The starting design was a nanobody directed at bacterial peptide methionine sulfoxide reductase MsrA, an enzyme that repairs oxidized methionine.

Target sequence: MWKVCGSSSIKYKSKSFFRLLSLILLWATAFCPQAQSGQANVAYFAGGCFWCTEAVFQQAPGVTSVVSGYMQKAETVQVTFDPAKTSYDKLLNLFWRAHDPTEVDAQGPDTGKQYRSAVFFVDEQQHVAAEKSKAQAQKSYSKPIATEITRAGSFRPAPENHQNFCRKNPNNPYVRQIIEPKLKKLGLKKP

Starting nanobody sequence: QVQLVESGGGLVQAGDSLRLSCAASGLTSTNIIEGWFRQAPGREREFVASIIVKDGSTYGTDSVKGRFAISRDNAKNTMYLQMNSLKPEDTAVYYCAAFRRGLGGKGLDYWGQGTQVTVSS

Computed backbone of the complex, before any changes:
């Protein structure tokens, strides 16, 4: 079975001409890692603790949803956005400003591979855009950007107590000492 | 067993200074932030100041900036809150706390028993 590339789905066996419409409906193909073209308005970013990354992207123009979770053992946010109001390139520009992408397996006070910088792309357009954006962002850093750019795998949402963490926990010391100053530096509001 | 024990509270007059101590035992992991909170009668507990154990950087809420300073003696595993120019509105029970990030982003909270600070006018 030769694959119809992309991220939205197809087969044979087919029966064929009169099963053509049903094949178009079917689906069944290589489901994973089919993070696939059907997710063109979804972006995955890992920029350290997802409480912080969530708080930043929740204030980005054109973003309609941010979910904290895990991808490939990294703390990752799933960002859903309206392409009429923003773009993947604009989200990438915010991503570089929102953390120190030159740290390896760490971000600020947090040490461990789960806090690494990563962009998980869902299709080739995102892959090309992320690589281009990284090269451009490198001009602002004397140290090499360590951000991993790799194909998205399965995203696992974190438990509810991690969602909207800053809004729910305004007095948490991590929120007050780490997240609030970052938001202020970016010209964003307190959560 | 993690334990946090506050000391140094008391009754003072407006304009006075106090130093609170928080002795910690049983904390052995990384990614720790320690802090001071206070709760006045009939009010919600509020954040005062915090310190990142890893690099010693500090943060204090606006109402205490310039008057309170948090510090840590890593050899003694003890955190301090130096409180200067005390005002009656600083009257509260002061709690120390420690927060750490577990694997997968889960945090753990530890609290002391509290120490009373009373500032008379």
């Amino acid at each position: 079975m030769w694959k119809v590339c992309g991220s939205s789905s197809i087969k044979y066996k087919s029966k064929s001409f009169f099963r053509l419409l049903s094949l178009i409906l079917l689906w069944a193909t290589a489901f994973c890692p089919q993070a696939q073209s059907g997710q063109a308005n979804v972006a995955y970013f890992a920029g350290g603790c997802f409480w912080c990354t969530e708080a930043v992207f929740q204030q980005a123009p054109g973003v309609t949803s941010v979910v904290s979770g895990y991808m490939q053992k990294a703390e990752t946010v799933q960002v859903t956005f309206d392409p009429a109001k923003t773009s993947y390139d604009k989200l990438l520009n915010l991503f570089w400003r929102a953390h120190d992408p030159t740290e390896v397996d760490a971000q600020g006070p947090d040490t461990g591979k789960q806090y690494r910088s990563a962009v998980f792309f869902v299709d080739e357009q995102q892959h090309v855009a992320a690589e281009k954006s990284k090269a451009q962002a490198q001009k602002s850093y004397s140290k090499p950007i360590a951000t991993e750019i790799t194909r998205a795998g399965s995203f696992r949402p974190a438990p509810e107590n991690h969602q909207n963490f800053c809004r729910k926990n305004p007095n948490n010391p991590y929120v007050r000492q780490i997240i609030e100053p970052k938001l202020k530096k970016l010209g964003l509001k307190k959560p | 067993q993690v334990q946090l024990v506050e000391s140094g509270g008391g009754l003072v007059q407006a304009g006075d200074s106090l130093r609170l101590s928080c002795a910690a035992s049983g904390l052995t992991s990384t990614n720790i932030i320690e802090g001071w909170f206070r709760q006045a009668p009939g009010r919600e507990r509020e954040f005062v100041a915090s310190i990142i154990v890893k690099d010693g950087s500090t943060y204090g809420t606006d109402s205490v900036k310039g008057r309170f300073a948090i510090s840590r003696d890593n050899a003694k595993n003890t955190m301090y809150l130096q409180m200067n120019s005390l005002k009656p509105e600083d009257t509260a029970v002061y709690y120390c706390a420690a927060f750490r990030r577990g694997l997968g982003g889960k945090g753990l909270d530890y609290w002391g028993q509290g120490t009373q600070v009373t500032v008379s006018s």

All structures and binding effects here are computed estimates that only experiments could confirm. Residues are numbered sequentially along each chain, not by an antibody scheme.

The nanobody's CDR2 and framework residues F37 and F47 lay against a helical stretch of the target spanning P173 to I178. CDR1 and CDR2 also met the target loop from G108 to T111, while CDR3 reached the target's W51, Y70, E75 and Y115.

The first mutant combined N to H at position 31 in CDR1 with Y to W at position 59 in CDR2. With these mutations, predicted affinity fell sharply. N31 had rested on the target's D110 and hydrogen-bonded to the T111 backbone, while Y59 had lain against R176 and Q177. The mutant could not be placed reliably, and either larger side chain might have been responsible.

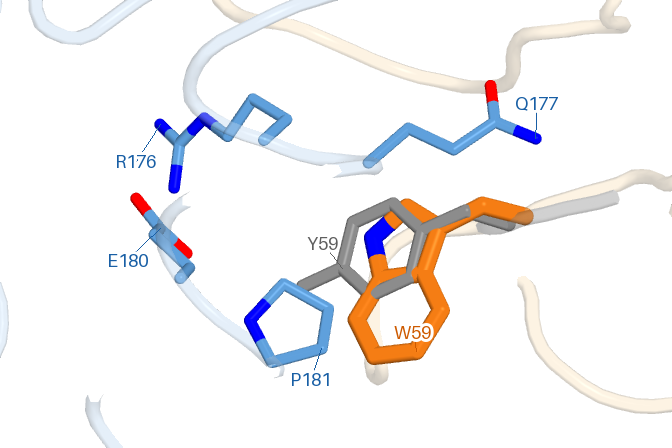
Y to W at position 59 near target R176 and Q177, with the old side chain gray, the new one orange and target residues blue. In every panel, a dashed line is a polar contact in that particular model; the description keeps to bonds found in a majority of the models.

Next came S to Q at position 50 in CDR2. Its predicted affinity trailed far behind that of the current lead, still the starting design. The small serine had hydrogen-bonded to the target's Q177, whereas glutamine gave no dependable binding pose. Glutamine can also form hydrogen bonds, but it was probably too long for this space.

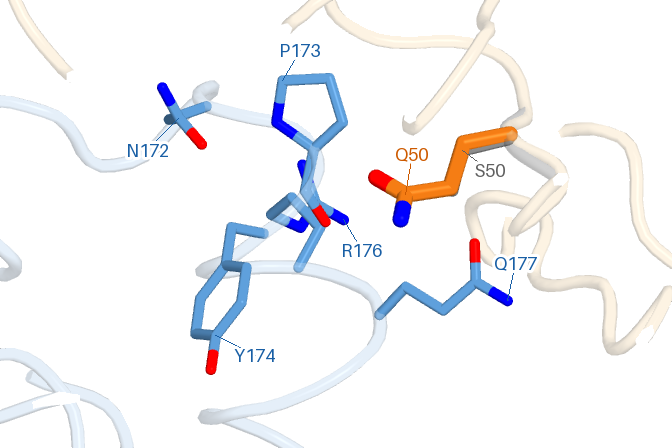
S to Q at position 50, overlaid on the earlier pose near target P173, R176 and Q177.

The form carrying L to S at position 103 in CDR3 was predicted to grip the target about as tightly as the current lead. Leucine had only grazed the target's Q114, and serine made no lasting contact, so there seemed little to lose. Leucine was retained.

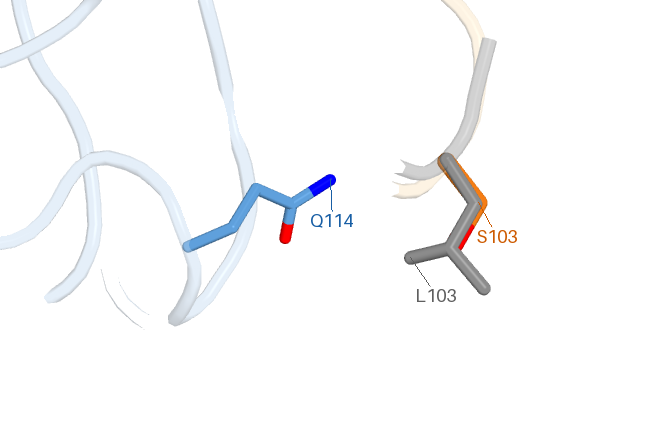
L to S at position 103, near target Q114.

With L to M at position 103 instead, the target was again expected to be held about equally tightly. Methionine restored hydrophobic bulk but found no stable partner, suggesting that this position lay outside the working interface. The current lead stayed as it was.

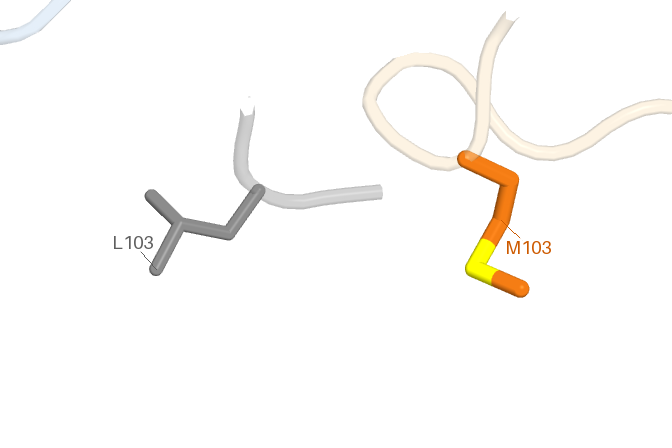
L to M at position 103, with no target residue close enough to be drawn.

When G to L at position 107 in CDR3 was made, predicted recognition of the target improved. Glycine had made no consistent contact, but leucine nestled against the target's W51, H162 and F165. Covering these rings with a hydrophobic side chain plausibly outweighed the loss of contact between the binder's R101 and the target's C49. This mutant became the current lead.

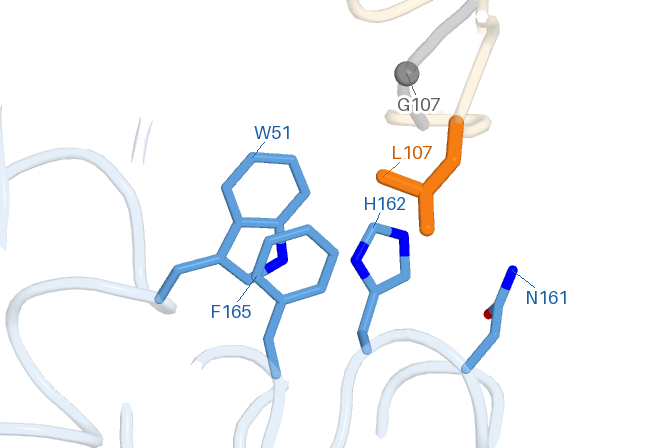
G to L at position 107, beside target W51, H162 and F165.

The calculations indicated that I to K at position 52 in CDR2 strongly disfavored complex formation. Isoleucine had fitted among the target's P109, Q177 and I178, and with lysine no convincing pose emerged. A charged group was probably a poor substitute in this largely nonpolar niche.

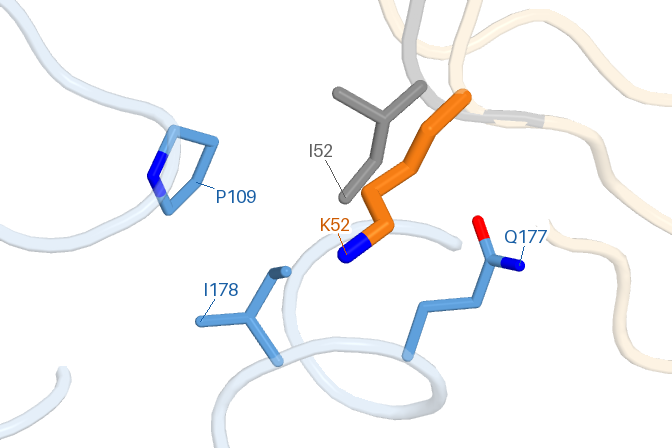
I to K at position 52, among target P109, Q177 and I178.

With K to R at position 54 in CDR2, predicted affinity fell. Lysine had hydrogen-bonded to the target's G108 backbone and to T111 while lying against P109. Arginine kept only the G108 bond. The charge was unchanged, so the broader tip of arginine may have suited this loop less well.

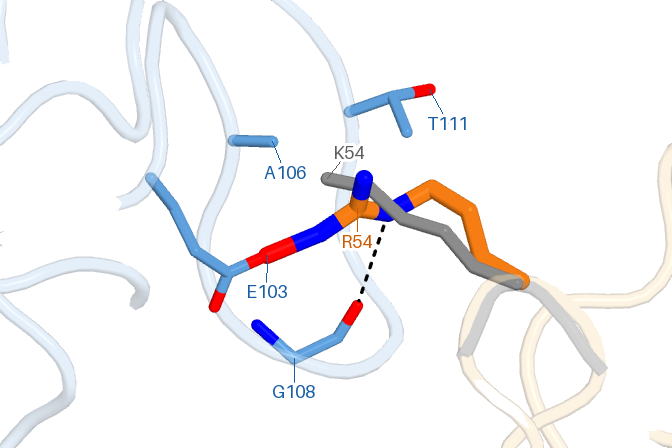
K to R at position 54, near target E103, G108 and T111.

Another mutant paired I to V at position 52 with F to Y at position 99 in CDR3. The computed affinity lagged far behind that of the current lead. I52 had contacted the target's P109, Q177 and I178, and F99 had rested on P173, but the mutant's placement was uncertain. Valine may have underfilled its niche, or the tyrosine hydroxyl may have intruded on a nonpolar contact. The two effects could not be separated.

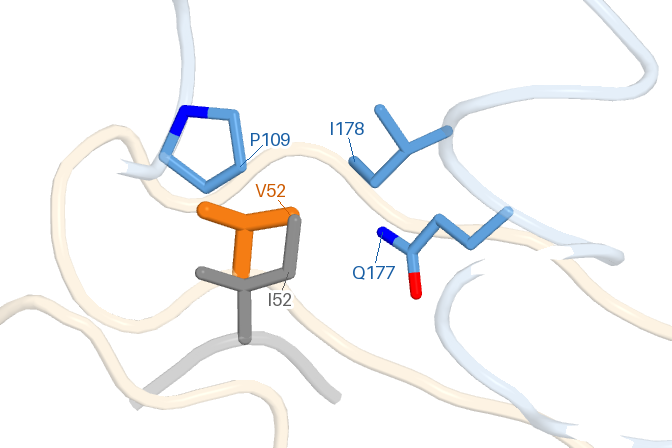
I to V at position 52, among target P109, Q177 and I178.

The form with G to R at position 102 in CDR3 was predicted to grip the target less tightly. Neither residue kept up any contact with the target, so the contacts did not explain the decline. The loop may have needed glycine's flexibility.

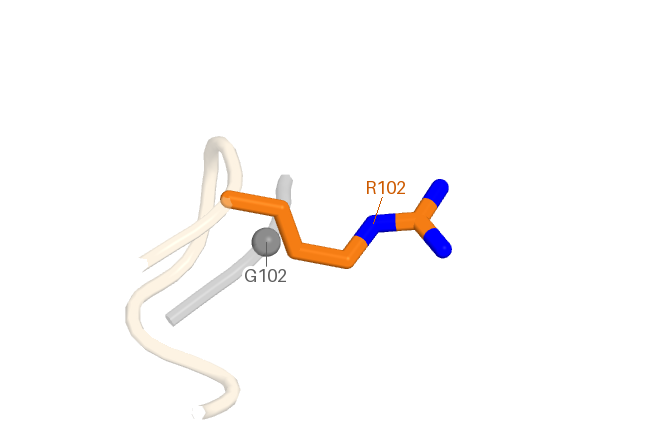
G to R at position 102, with no target residue within drawing range.

With T to L at position 58 in CDR2, the target was expected to be held much more weakly. Threonine had merely brushed the target's Q177, yet leucine left the complex without a trustworthy pose. So faint a contact hardly explained this. Perhaps threonine supported the strand that presented the binder's S57 and Y59 to the target.

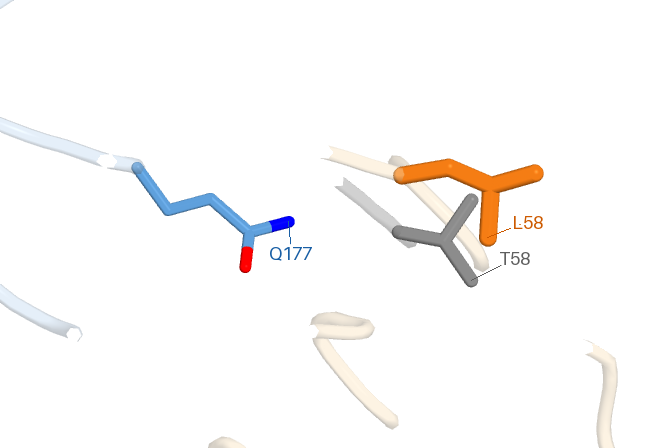
T to L at position 58, near target Q177.

When I to L at position 33 in CDR1 was joined by L to P at position 103, predicted recognition continued essentially unaltered. The pose shifted, and where I33 had touched the target's P173 and Y174, L33 met P109, Y174 and I178. Position 103 remained disengaged.

Elsewhere, the binder's I32 gained contact with Y174, Y59 reached P181, and K54 traded its T111 hydrogen bond for a salt bridge with E103. The binder's F47 left P173, and R101 lost its salt bridge with E75. Gains and losses apparently balanced, and neither mutation was kept.

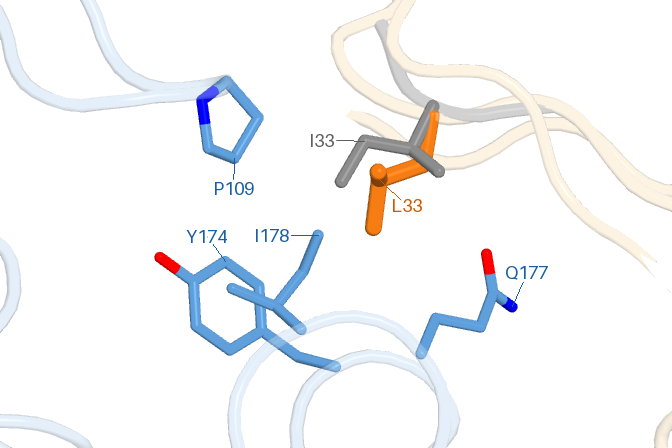
I to L at position 33, beside target P109, Y174 and I178.

The calculations indicated that K to R at position 54 together with D to N at position 55, both in CDR2, heavily disfavored complex formation. Arginine kept the bond to the target's G108 backbone and formed a salt bridge with E103. It lost P109, and leaned on T111 without hydrogen-bonding to it, while the binder's N31 gained contacts with T111. Neither residue at position 55 engaged the target steadily. The drop exceeded that for R54 alone, suggesting an added cost from N55 that the contacts did not explain.

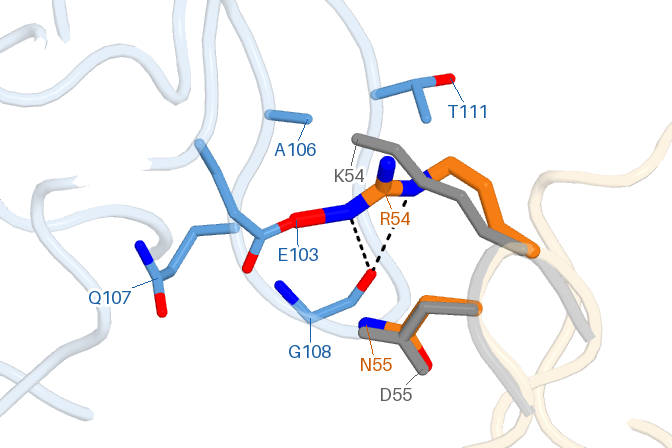
K to R at position 54 and D to N at position 55, near target E103, G108 and T111.

With K to S at position 54 and T to L at position 58, predicted affinity dropped steeply. No reliable pose was found. Serine was probably too short to reproduce lysine's contacts with the target's G108, P109 and T111. However, L58, replacing the threonine beside Q177, had been very damaging alone, so serine's own effect remained unknown.

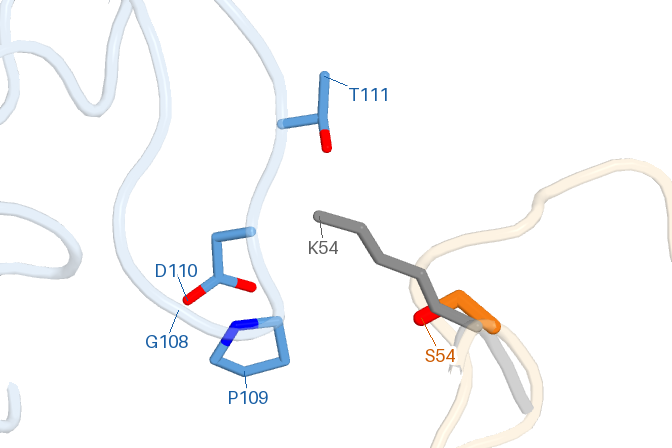
K to S at position 54, overlaid on the earlier pose near target G108, P109 and T111.

A further mutant combined I to L at position 33 with K to D at position 106 in CDR3. Its predicted affinity far exceeded that of the current lead. L33 kept isoleucine's contacts with the target's P173 and Y174 and added I178. K106 had lacked a steady partner, whereas D106 hydrogen-bonded to the target's H162, a natural partner for a carboxylate.

The binder's I32 also settled on Y174, and R101 switched its salt bridge from E75 to D110 and hydrogen-bonded to Y115, although K54 lost its T111 bond. L33 had brought no gain alongside P103, which hinted that D106 mattered, but neither mutation was tested alone. Both were carried into the current lead.

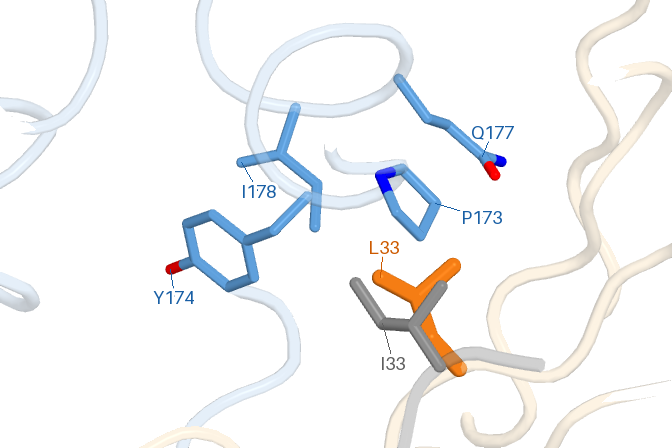
I to L at position 33, against target P173, Y174 and I178.

The form with I to P at position 32 in CDR1 and G to L at position 105 in CDR3 was predicted to grip the target far less tightly. I32 had touched the target's P109 and Y174, but proline kept only P109. G105 had skimmed W51, E75, Y115 and H162, whereas leucine only grazed R156. The binder's L107 gained contact with H162, but R101 returned to E75, giving up D110 and Y115. Proline may have distorted CDR1, or leucine may have displaced CDR3.

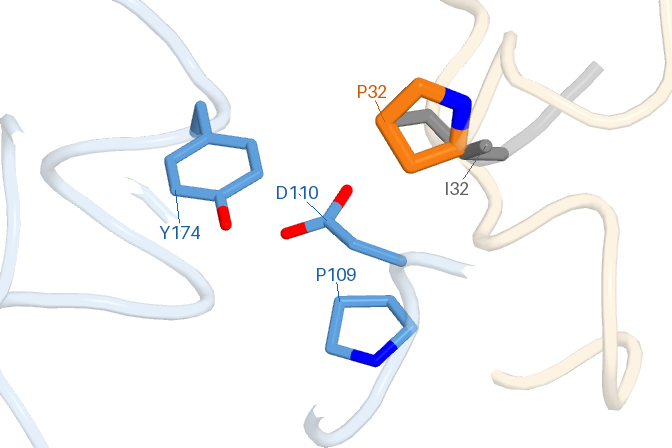
I to P at position 32, near target P109, D110 and Y174.

The best design overall therefore carried I to L at position 33, K to D at position 106 and G to L at position 107. It had a confidently modelled interface and far better predicted binding than the start.

Final sequence: QVQLVESGGGLVQAGDSLRLSCAASGLTSTNILEGWFRQAPGREREFVASIIVKDGSTYGTDSVKGRFAISRDNAKNTMYLQMNSLKPEDTAVYYCAAFRRGLGGDLLDYWGQGTQVTVSS

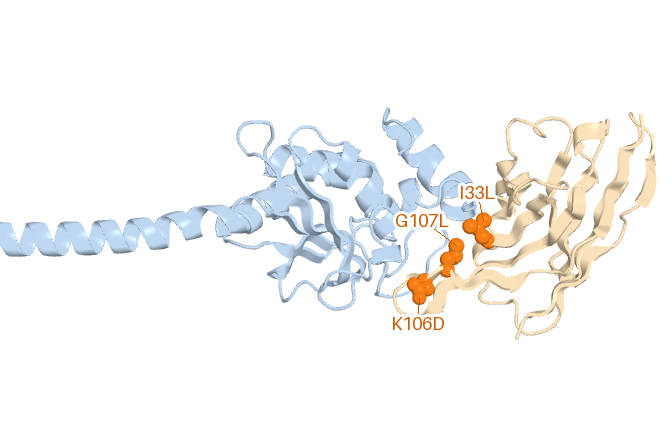
The final complex, with the target pale blue, the binder pale orange and side chains that differ from the start as orange spheres.

For this target, the predictions favored hydrophobic cover over its P109, P173, Y174 and I178, supplied by the binder's I32, L33, F37, F47, I52 and F99. The target's R176 and Q177 were met by a small polar S50, the S57 backbone and an aromatic Y59, and its G108 backbone by K54. In CDR3, the favored arrangement placed R101 against the target's D110 and Y115, the G104 backbone against Y70, an acidic D106 against H162 and a hydrophobic L107 on W51.

Position 103 tolerated varied side chains without benefit. The predictions argued against glutamine at 50, lysine at 52, arginine at 54 or 102, and leucine at 58. The paired changes at 31 and 59, 52 and 99, 54 and 55, and 32 and 105 were also disfavored, though their costs could not be pinned on a single mutation.